# Substitutions in a nanobody directed at an ArnR1-like winged helix-turn-helix protein

The starting design is a 123-residue nanobody (VHH) modelled against an ArnR1-like winged helix-turn-helix domain-containing protein from the TACK group of archaea. It sits across the target's strands and the adjoining loop and helix residues. All structures are computed, as is every judgment of whether a change strengthens, weakens or maintains binding.

Target sequence: MTSKMSSSKPDLYVVARIIKSLKEKNNVNKTSLATSTGLAYDKLIKYLDWMSKKGFIIFDDNCSVVLTEKGSEAYDELVRWIMKHVGQLKFPRLRAKT

Starting design: EVQLLESGGGEVQPGGSLRLSCAASGFTFSDYAMSWYRQAPGKQREWVSVILTNGNRAYAESVKGRFTISRDNAKNTLYLQMSSLRAEDTAVYYCAKIDVIGGILSVSNVLYWGQGTLVTVKP

Folding the sequences together gives this model.
Amino acid sequence: MTSKMSSSKPDLYVVARIIKSLKEKNNVNKTSLATSTGLAYDKLIKYLDWMSKKGFIIFDDNCSVVLTEKGSEAYDELVRWIMKHVGQLKFPRLRAKT
Amino acid sequence: EVQLLESGGGEVQPGGSLRLSCAASGFTFSDYAMSWYRQAPGKQREWVSVILTNGNRAYAESVKGRFTISRDNAKNTLYLQMSSLRAEDTAVYYCAKIDVIGGILSVSNVLYWGQGTLVTVKP
Repeated sequence: MTSKMSSSKPDLYVVARIIKSLKEKNNVNKTSLATSTGLAYDKLIKYLDWMSKKGFIIFDDNCSVVLTEKGSEAYDELVRWIMKHVGQLKFPRLRAKT
Repeated sequence: EVQLLESGGGEVQPGGSLRLSCAASGFTFSDYAMSWYRQAPGKQREWVSVILTNGNRAYAESVKGRFTISRDNAKNTLYLQMSSLRAEDTAVYYCAKIDVIGGILSVSNVLYWGQGTLVTVKP
């Protein structure tokens, strides 16, 4: 059995929530993104680091988060899979407290 | 010696299209991310778009859906296809050889700039 997955691997629903926020408000700073996603700032930073390494986002000089084409395509694929196999996409409210 | 030579700028009506080119030499073109920046009169130089070595692309919000960055590694050429041009797109456009470390775009990470090509969108 592998170690605890939630501490070292991303929750894909959280990743999808972050990308959805970026599709609604592109070029947002990290603080605004934490607010809109309901994530604690430290948790958001870990997700953004993972997403950057996957090529889903990049950062600009103003510390704004910019969604790449790869990130947008990844979101579309994930949503399509969920809709096809689960039949409904609901993102739980993200209430990370630290 | 690194050279970046932009061309294709000019005067165009609102709603029009232009294609900018940047001929690159003096380095292994395919090994580097390439970017377009622009500088409007009285404004700071601002990022427009980037294309990474793997072909992944990103755009500033102000140009997303209207501009398309591309590269031809065989010809050592970077392109910017500009469509639905607006008055606020008037600027000098610069080709840039950039190092995108850790997913960070920064003017301080630009290794070399081109000389620029002027795009004027007139009423």

Numbering is sequential along each chain, without an antibody scheme. In the binder's CDR2, Asn56 hydrogen-bonds to target Thr68 and the backbone of Gly55 and Lys70, Arg57 forms a salt bridge with target Glu69, and Ala58 rests against target Ile58 and Thr68. In CDR3, Gly103 to Val107 run alongside target Phe59 to Asp61, largely through backbone hydrogen bonds. Framework Trp47 covers target Ile58 and Val66.

## I104V/V107P

Binder Ile104, which lies against target Phe59, becomes valine, and Val107, whose backbone bonds to target Asp61, becomes proline. If both substitutions are made, predicted binding is comparable, and the starting design stays. Val104 still meets Phe59, while Pro107 only grazes Asp61 and binder Trp47 leaves target Ile58. Proline has no amide hydrogen to donate, so that backbone bond seems dispensable here.

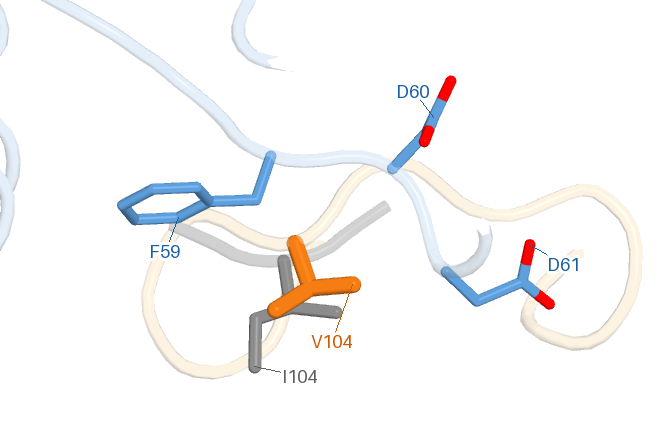
I104V near target Phe59, Asp60 and Asp61, with the old side chain gray, the new one orange and target residues blue. Only one of the repeated predictions is pictured each time, with dashes for its possible hydrogen bonds; some don't hold up in repeat predictions, and the text doesn't count them.

## R57E/Y59F

Binder Arg57 holds target Glu69 by a salt bridge, packing and a backbone hydrogen bond, while Tyr59 only brushes target Val66 and Glu69. The predicted consequence of R57E/Y59F for complex formation is a large loss. The model finds no reliable placement. Repulsion between Glu57 and target Glu69 is the likely cause, although the two substitutions are not separated.

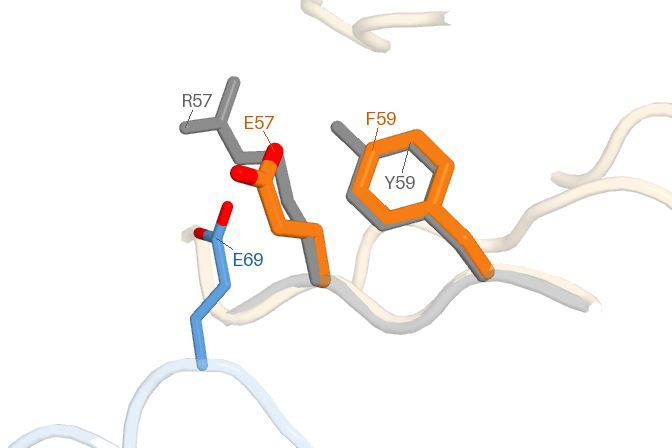
R57E/Y59F laid onto the earlier pose, beside target Glu69.

## A58S

Serine replaces binder Ala58, which sits against target Ile58 and Thr68. With A58S in place, the binder is predicted to fall far short of the best design so far. No convincing complex forms in the model. The added hydroxyl may be costly to bury beside Ile58 without a hydrogen-bond partner.

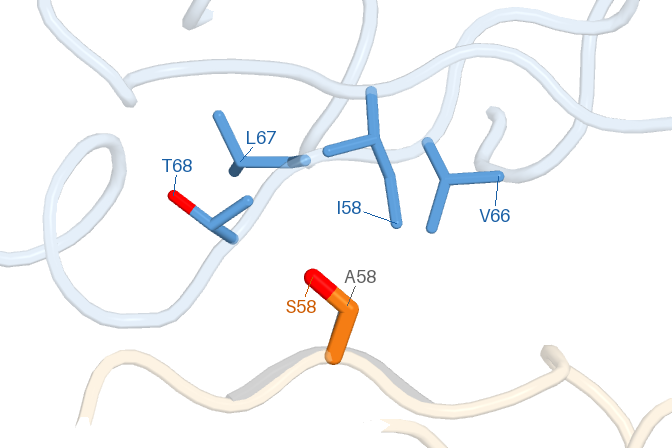
A58S on the earlier pose, with target Ile58, Val66, Leu67 and Thr68.

## N54D/L105T

Binder Asn54 has no lasting target contact, whereas Leu105 leans on target Ile58 and pairs its backbone with Phe59 and Asp61. If N54D/L105T is made, binding is expected to be better, and this becomes the best design so far.

The pose shifts. Thr105 packs against target Asp60 and bonds to it through both backbone and side chain, while Asp54 makes no steady contact. Binder Leu52 and Ile104 take over target Ile58 from Trp47 and Ala58, the Ile104 backbone bonds to target Asp60, and Trp47 also leaves target Val66. The new bonds to Asp60 may explain the gain, but a contribution from Asp54 cannot be excluded.

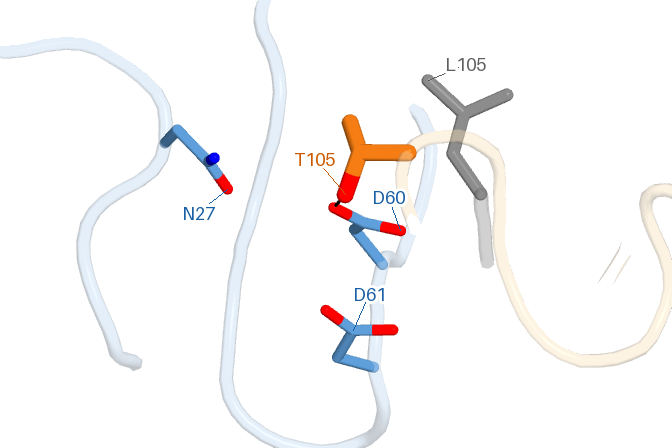
L105T near target Asn27, Asp60 and Asp61, with the old binder laid onto the new pose.

## Y59L

Binder Tyr59, now in glancing contact with target Asn26, becomes leucine. The computed effect on complex formation is negligible, and the substitution is not kept. Leu59 touches Asn26 just as lightly, which suggests that the aromatic ring contributes little in this pose.

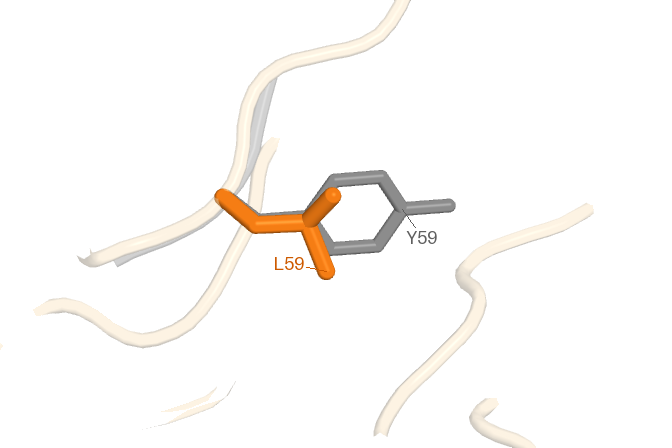
Y59L, with no target residue close enough to be drawn.

## T105D

Aspartate replaces binder Thr105, which packs against and hydrogen-bonds to target Asp60. With T105D in place, the binder is predicted to underperform the best design so far by a wide margin. It cannot be docked with confidence. A carboxylate in place of the donating hydroxyl probably repels Asp60.

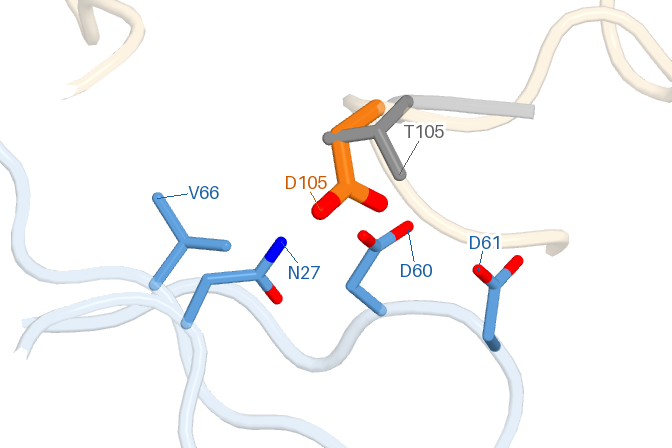
T105D on the earlier pose, with target Asn27, Asp60, Asp61 and Val66.

## A58W

Binder Ala58, which in this pose only skims target Val66, Leu67 and Thr68, becomes tryptophan. If A58W is made, predicted binding is far poorer. No dependable pose emerges. Even where alanine makes little contact, there is probably too little room for an indole ring.

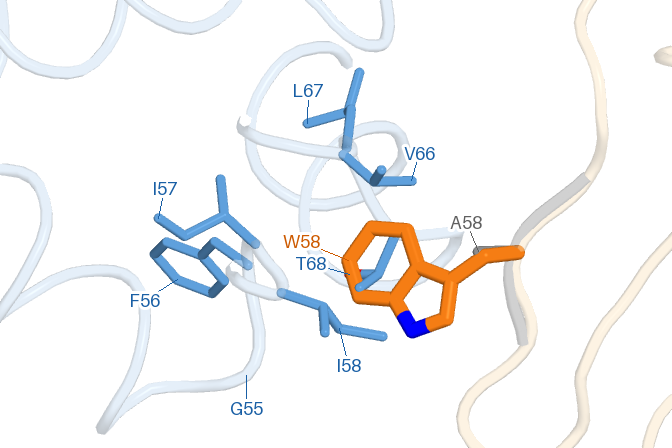
A58W on the earlier pose, among target Gly55 to Ile58 and Val66 to Thr68.

## N56L

Leucine replaces binder Asn56, which bonds to target Thr68 and the backbone of Gly55 and Lys70. The modelled consequence for complex formation is a large loss, with no well-defined pose. Leucine is similar in size but has no polar side-chain atoms, so the amide's hydrogen bonds are probably what matters.

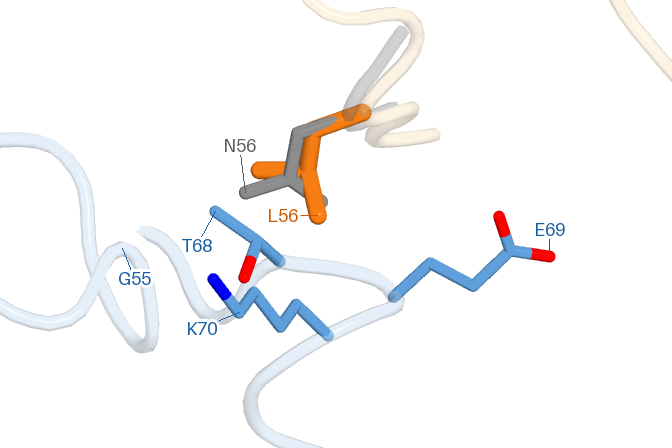
N56L on the earlier pose, with target Gly55, Thr68, Glu69 and Lys70.

## L52P/T105S

Binder Leu52 rests on target Ile58, and Thr105 engages target Asp60. With L52P/T105S in place, the binder is predicted to bind less well than the best design so far.

The pose moves, leaving Pro52 without steady contact and pairing the Ser105 backbone with target Phe59. Binder Ile104 loses target Ile58, Asp60 and Val66, while framework Tyr37 reaches target Asp61 and Trp47 returns to Ile58. Lost packing, or distortion of CDR2 by proline, could account for the decline.

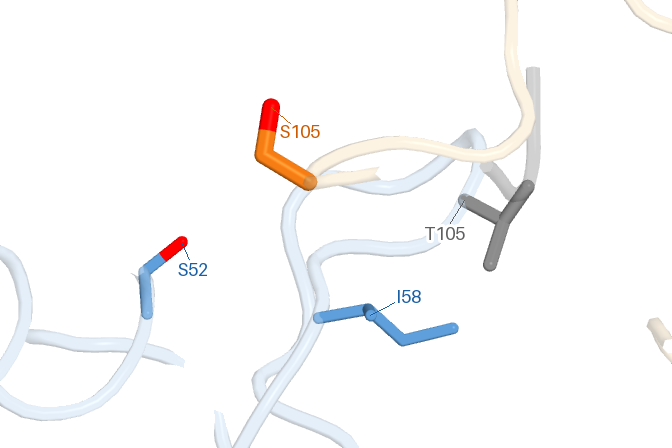
T105S near target Ser52 and Ile58, with the old binder laid onto the new pose.

## R57Y

Tyrosine replaces binder Arg57, the salt-bridge partner of target Glu69. If R57Y is made, binding is expected to be much poorer. The model cannot settle on a placement. Since a neutral replacement also fares badly, losing the positive charge may be damaging even without added repulsion.

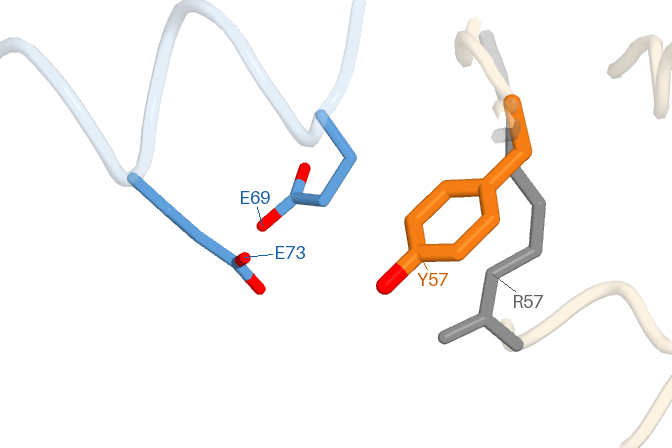
R57Y beside target Glu69 and Glu73.

## G103H/I104N

Binder Gly103 lightly touches target Phe59 to Asp61, while Ile104 contacts target Ile58 and Val66 and bonds through its backbone to Asp60. G103H/I104N makes essentially no predicted difference to complex formation and is not carried forward.

In a shifted pose, His103 bonds to the backbone of target Ser52 and Phe59, and Asn104 lies against Phe59. Binder Trp47 and Ala58 regain target Ile58 as Leu52 leaves it, and Thr105 loses part of its hold on target Asp60. These gains and losses seem to cancel.

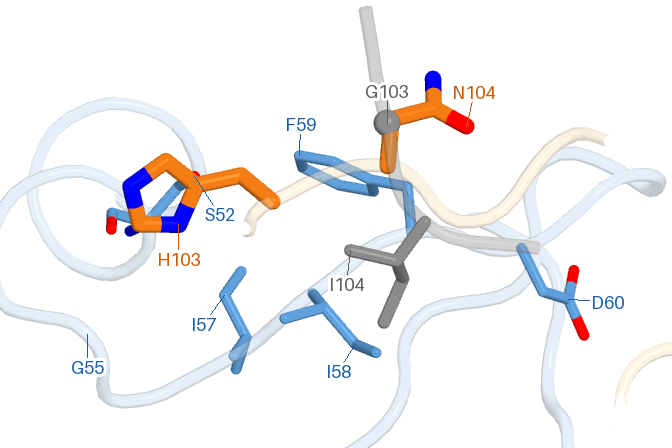
G103H/I104N near target Ser52, Ile58, Phe59 and Asp60, with the old binder laid onto the new pose.

## T105I

Binder Thr105, hydrogen-bonded to target Asp60, becomes isoleucine. With T105I in place, the binder is predicted to outbind the best design so far, and Ile105 is carried forward with Asp54.

The pose shifts to resemble the start. Ile105 packs against target Ile58 and pairs its backbone with Phe59 and Asp61. Binder Trp47 and Ala58 take back Ile58 from Leu52 and Ile104, and Trp47 again covers target Val66. Isoleucine keeps threonine's β-branching, which favors an extended backbone, and its nonpolar surface probably suits Ile58 better.

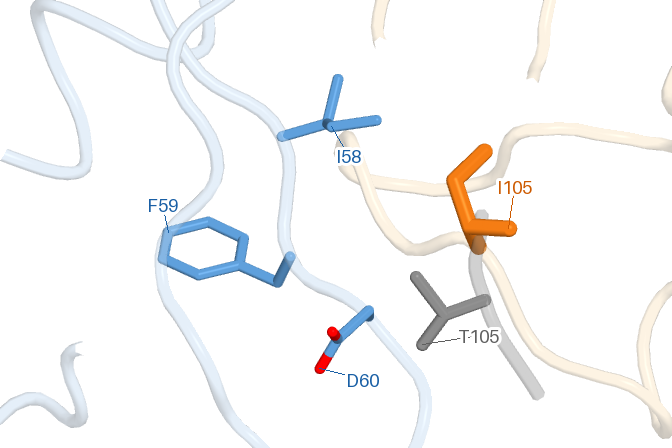
T105I near target Ile58, Phe59 and Asp60, with the old binder laid onto the new pose.

## N56Y

Tyrosine replaces binder Asn56, which bonds to target Gly55, Thr68 and Lys70 and packs against the last two. If N56Y is made, computed binding is far poorer, and the pose is uncertain. The ring is probably too large for this site, and its hydroxyl too distant to reproduce the amide's bonds.

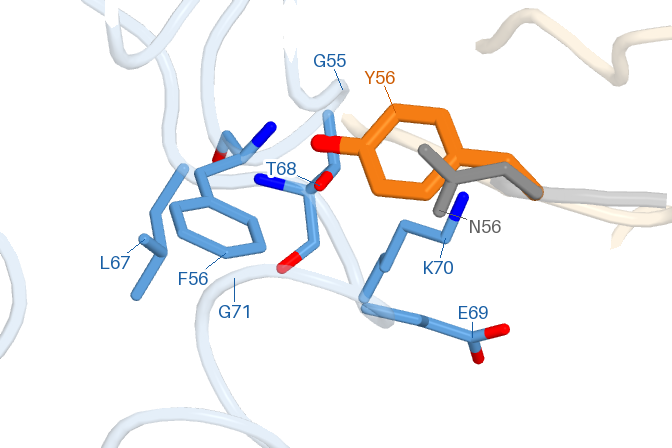
N56Y on the earlier pose, among target Gly55, Phe56 and Leu67 to Gly71.

## N56K

The same binder asparagine, held by target Gly55, Thr68 and Lys70, becomes lysine. The predicted result for complex formation is a severe loss, with no credible pose. Lysine can donate hydrogen bonds, but it is longer, charged and unable to accept them, so polarity alone appears insufficient.

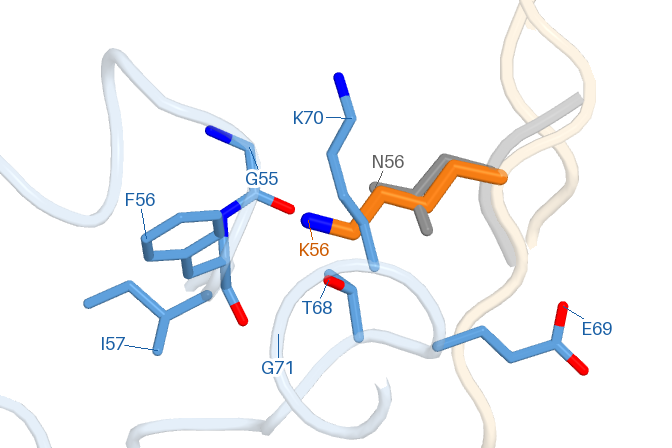
N56K on the earlier pose, among target Gly55 to Ile57 and Thr68 to Gly71.

## I105M/S106G

Binder Ile105 contacts target Ile58 and the adjoining backbone, and Ser106 hydrogen-bonds to target Asp61. With I105M/S106G in place, the binder is expected to underperform the best design so far.

Met105 keeps isoleucine's contacts and adds target Asp60, and Gly106 bonds to Asp61 through its backbone. Elsewhere, binder Glu61 leaves target Asn26. These contacts do not clearly explain the decline, though two more flexible residues may make the loop costlier to order.

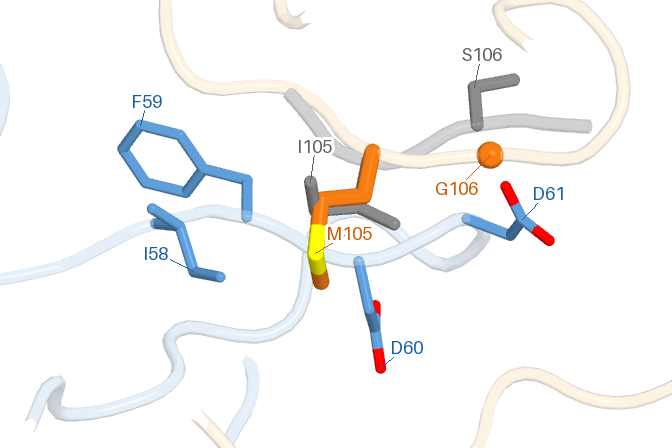
I105M/S106G alongside target Ile58 to Asp61.

## G102F/I104W

Binder Gly102 grazes target Ser52 and Phe59, and Ile104 rests on Phe59. If G102F/I104W is made, binding is predicted to be poorer. Phe102 touches no more than glycine does, while Trp104 keeps Phe59 and adds target Cys63. The contacts offer no clear cause, but the added bulk or the loss of glycine may strain the loop.

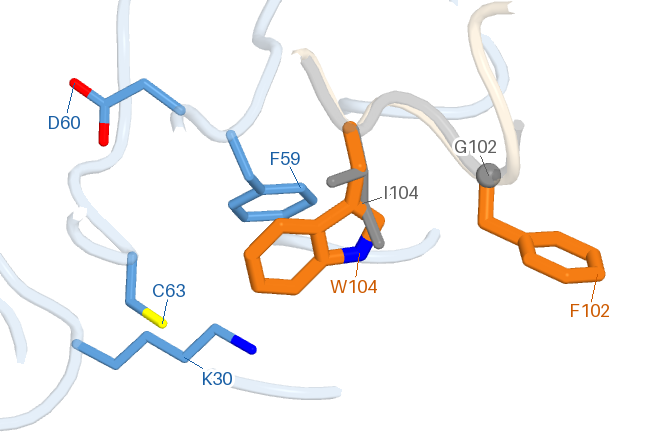
G102F/I104W near target Lys30, Phe59, Asp60 and Cys63.

## I105W

Tryptophan replaces binder Ile105, which lies on target Ile58 and pairs with the backbone of Phe59 and Asp61. The modelled effect on complex formation is about neutral, so isoleucine stays.

The binder repositions, with Trp105 keeping Ile58 and Phe59 and adding a backbone bond to target Ser52. Framework Tyr37 and Trp47 gain contacts around target Asp60 and Asp61, while binder Gly103 and Ser106 lose their bonds to Phe59 and Asp61, respectively. A large nonpolar residue apparently fits here through compensating rearrangements.

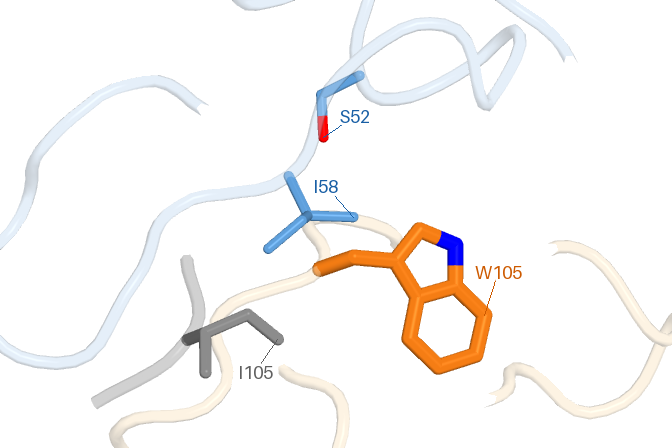
I105W near target Ser52 and Ile58, with the old binder laid onto the new pose.

## A58Y/V107H

Binder Ala58 sits against target Ile58 and Thr68, and the Val107 backbone bonds to target Asp61. With A58Y/V107H in place, predicted binding falls far below that of the best design so far. No trustworthy pose is found. Crowding by Tyr58 is the likelier cause, given the serine and tryptophan results at that position, although His107 is not tested alone.

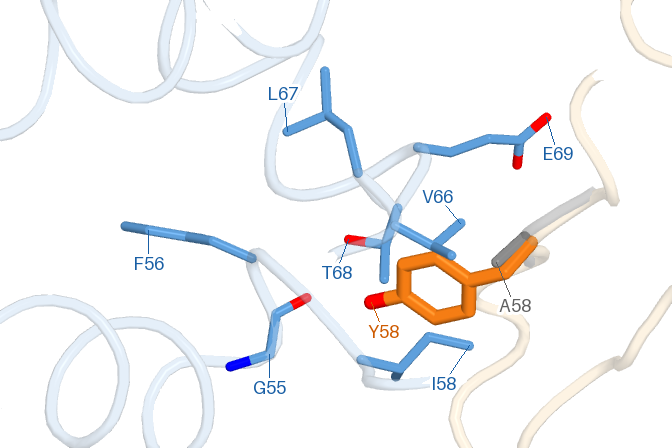
A58Y on the earlier pose, with target Gly55, Ile58, Val66 and Thr68.

## I104S/I105V

Binder Ile104 contacts target Phe59, while Ile105 contacts target Ile58 and the backbone of Phe59 and Asp61. If I104S/I105V is made, binding is predicted to be better, and both substitutions are kept.

Ser104 only brushes Phe59. Val105 packs against target Ile58 and Asp60 and retains the backbone bond to Phe59, though not the one to Asp61. A compact β-branched residue may fit this strand well, but the contacts do not settle the cause, and neither substitution can be credited alone.

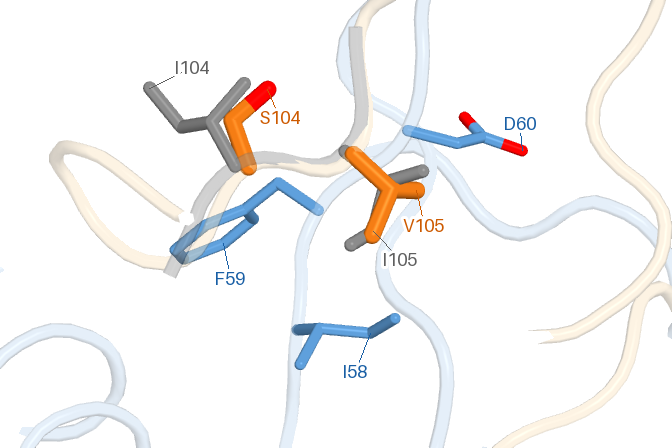
I104S/I105V alongside target Ile58, Phe59 and Asp60.

## N54D/I104S/L105V

The best design overall carries N54D/I104S/L105V relative to the start. It is predicted to bind far better than the starting design, and its interface is modelled with confidence.

Final design: EVQLLESGGGEVQPGGSLRLSCAASGFTFSDYAMSWYRQAPGKQREWVSVILTDGNRAYAESVKGRFTISRDNAKNTLYLQMSSLRAEDTAVYYCAKIDVIGGSVSVSNVLYWGQGTLVTVKP

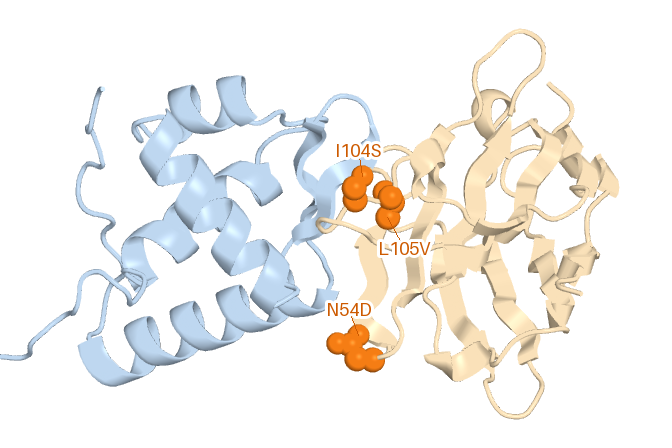
The whole final complex, with the target pale blue, the binder pale orange and the side chains that differ from the start as orange spheres.

The predictions favor a closely fitted CDR2 on this target. Binder Asn56 supplies a short amide for target Gly55, Thr68 and Lys70, Arg57 a positive charge for target Glu69, and Ala58 a small nonpolar side chain against target Ile58 and Thr68. Every design that alters one of these loses heavily in predicted binding. Framework Trp47, which is never varied, covers target Ile58 and Val66 beside them.

In CDR3, the predictions favor backbone pairing with target Phe59 through binder positions 103 and 105, with Ser106 and Val107 bonding to target Asp61. Position 105 is best served by a nonpolar residue on target Ile58, with valine in the best design and isoleucine or tryptophan also accommodated. Binder position 104 accepts small or polar side chains in the combinations tried, and binder position 59 accepts leucine.

The changes to avoid are replacing binder Asn56 or Arg57, enlarging Ala58, and placing an acid at 105 beside target Asp60. On the weaker evidence of paired substitutions, the predictions also disfavor proline at binder position 52, added flexibility at 105 and 106, and aromatic bulk at 102 and 104.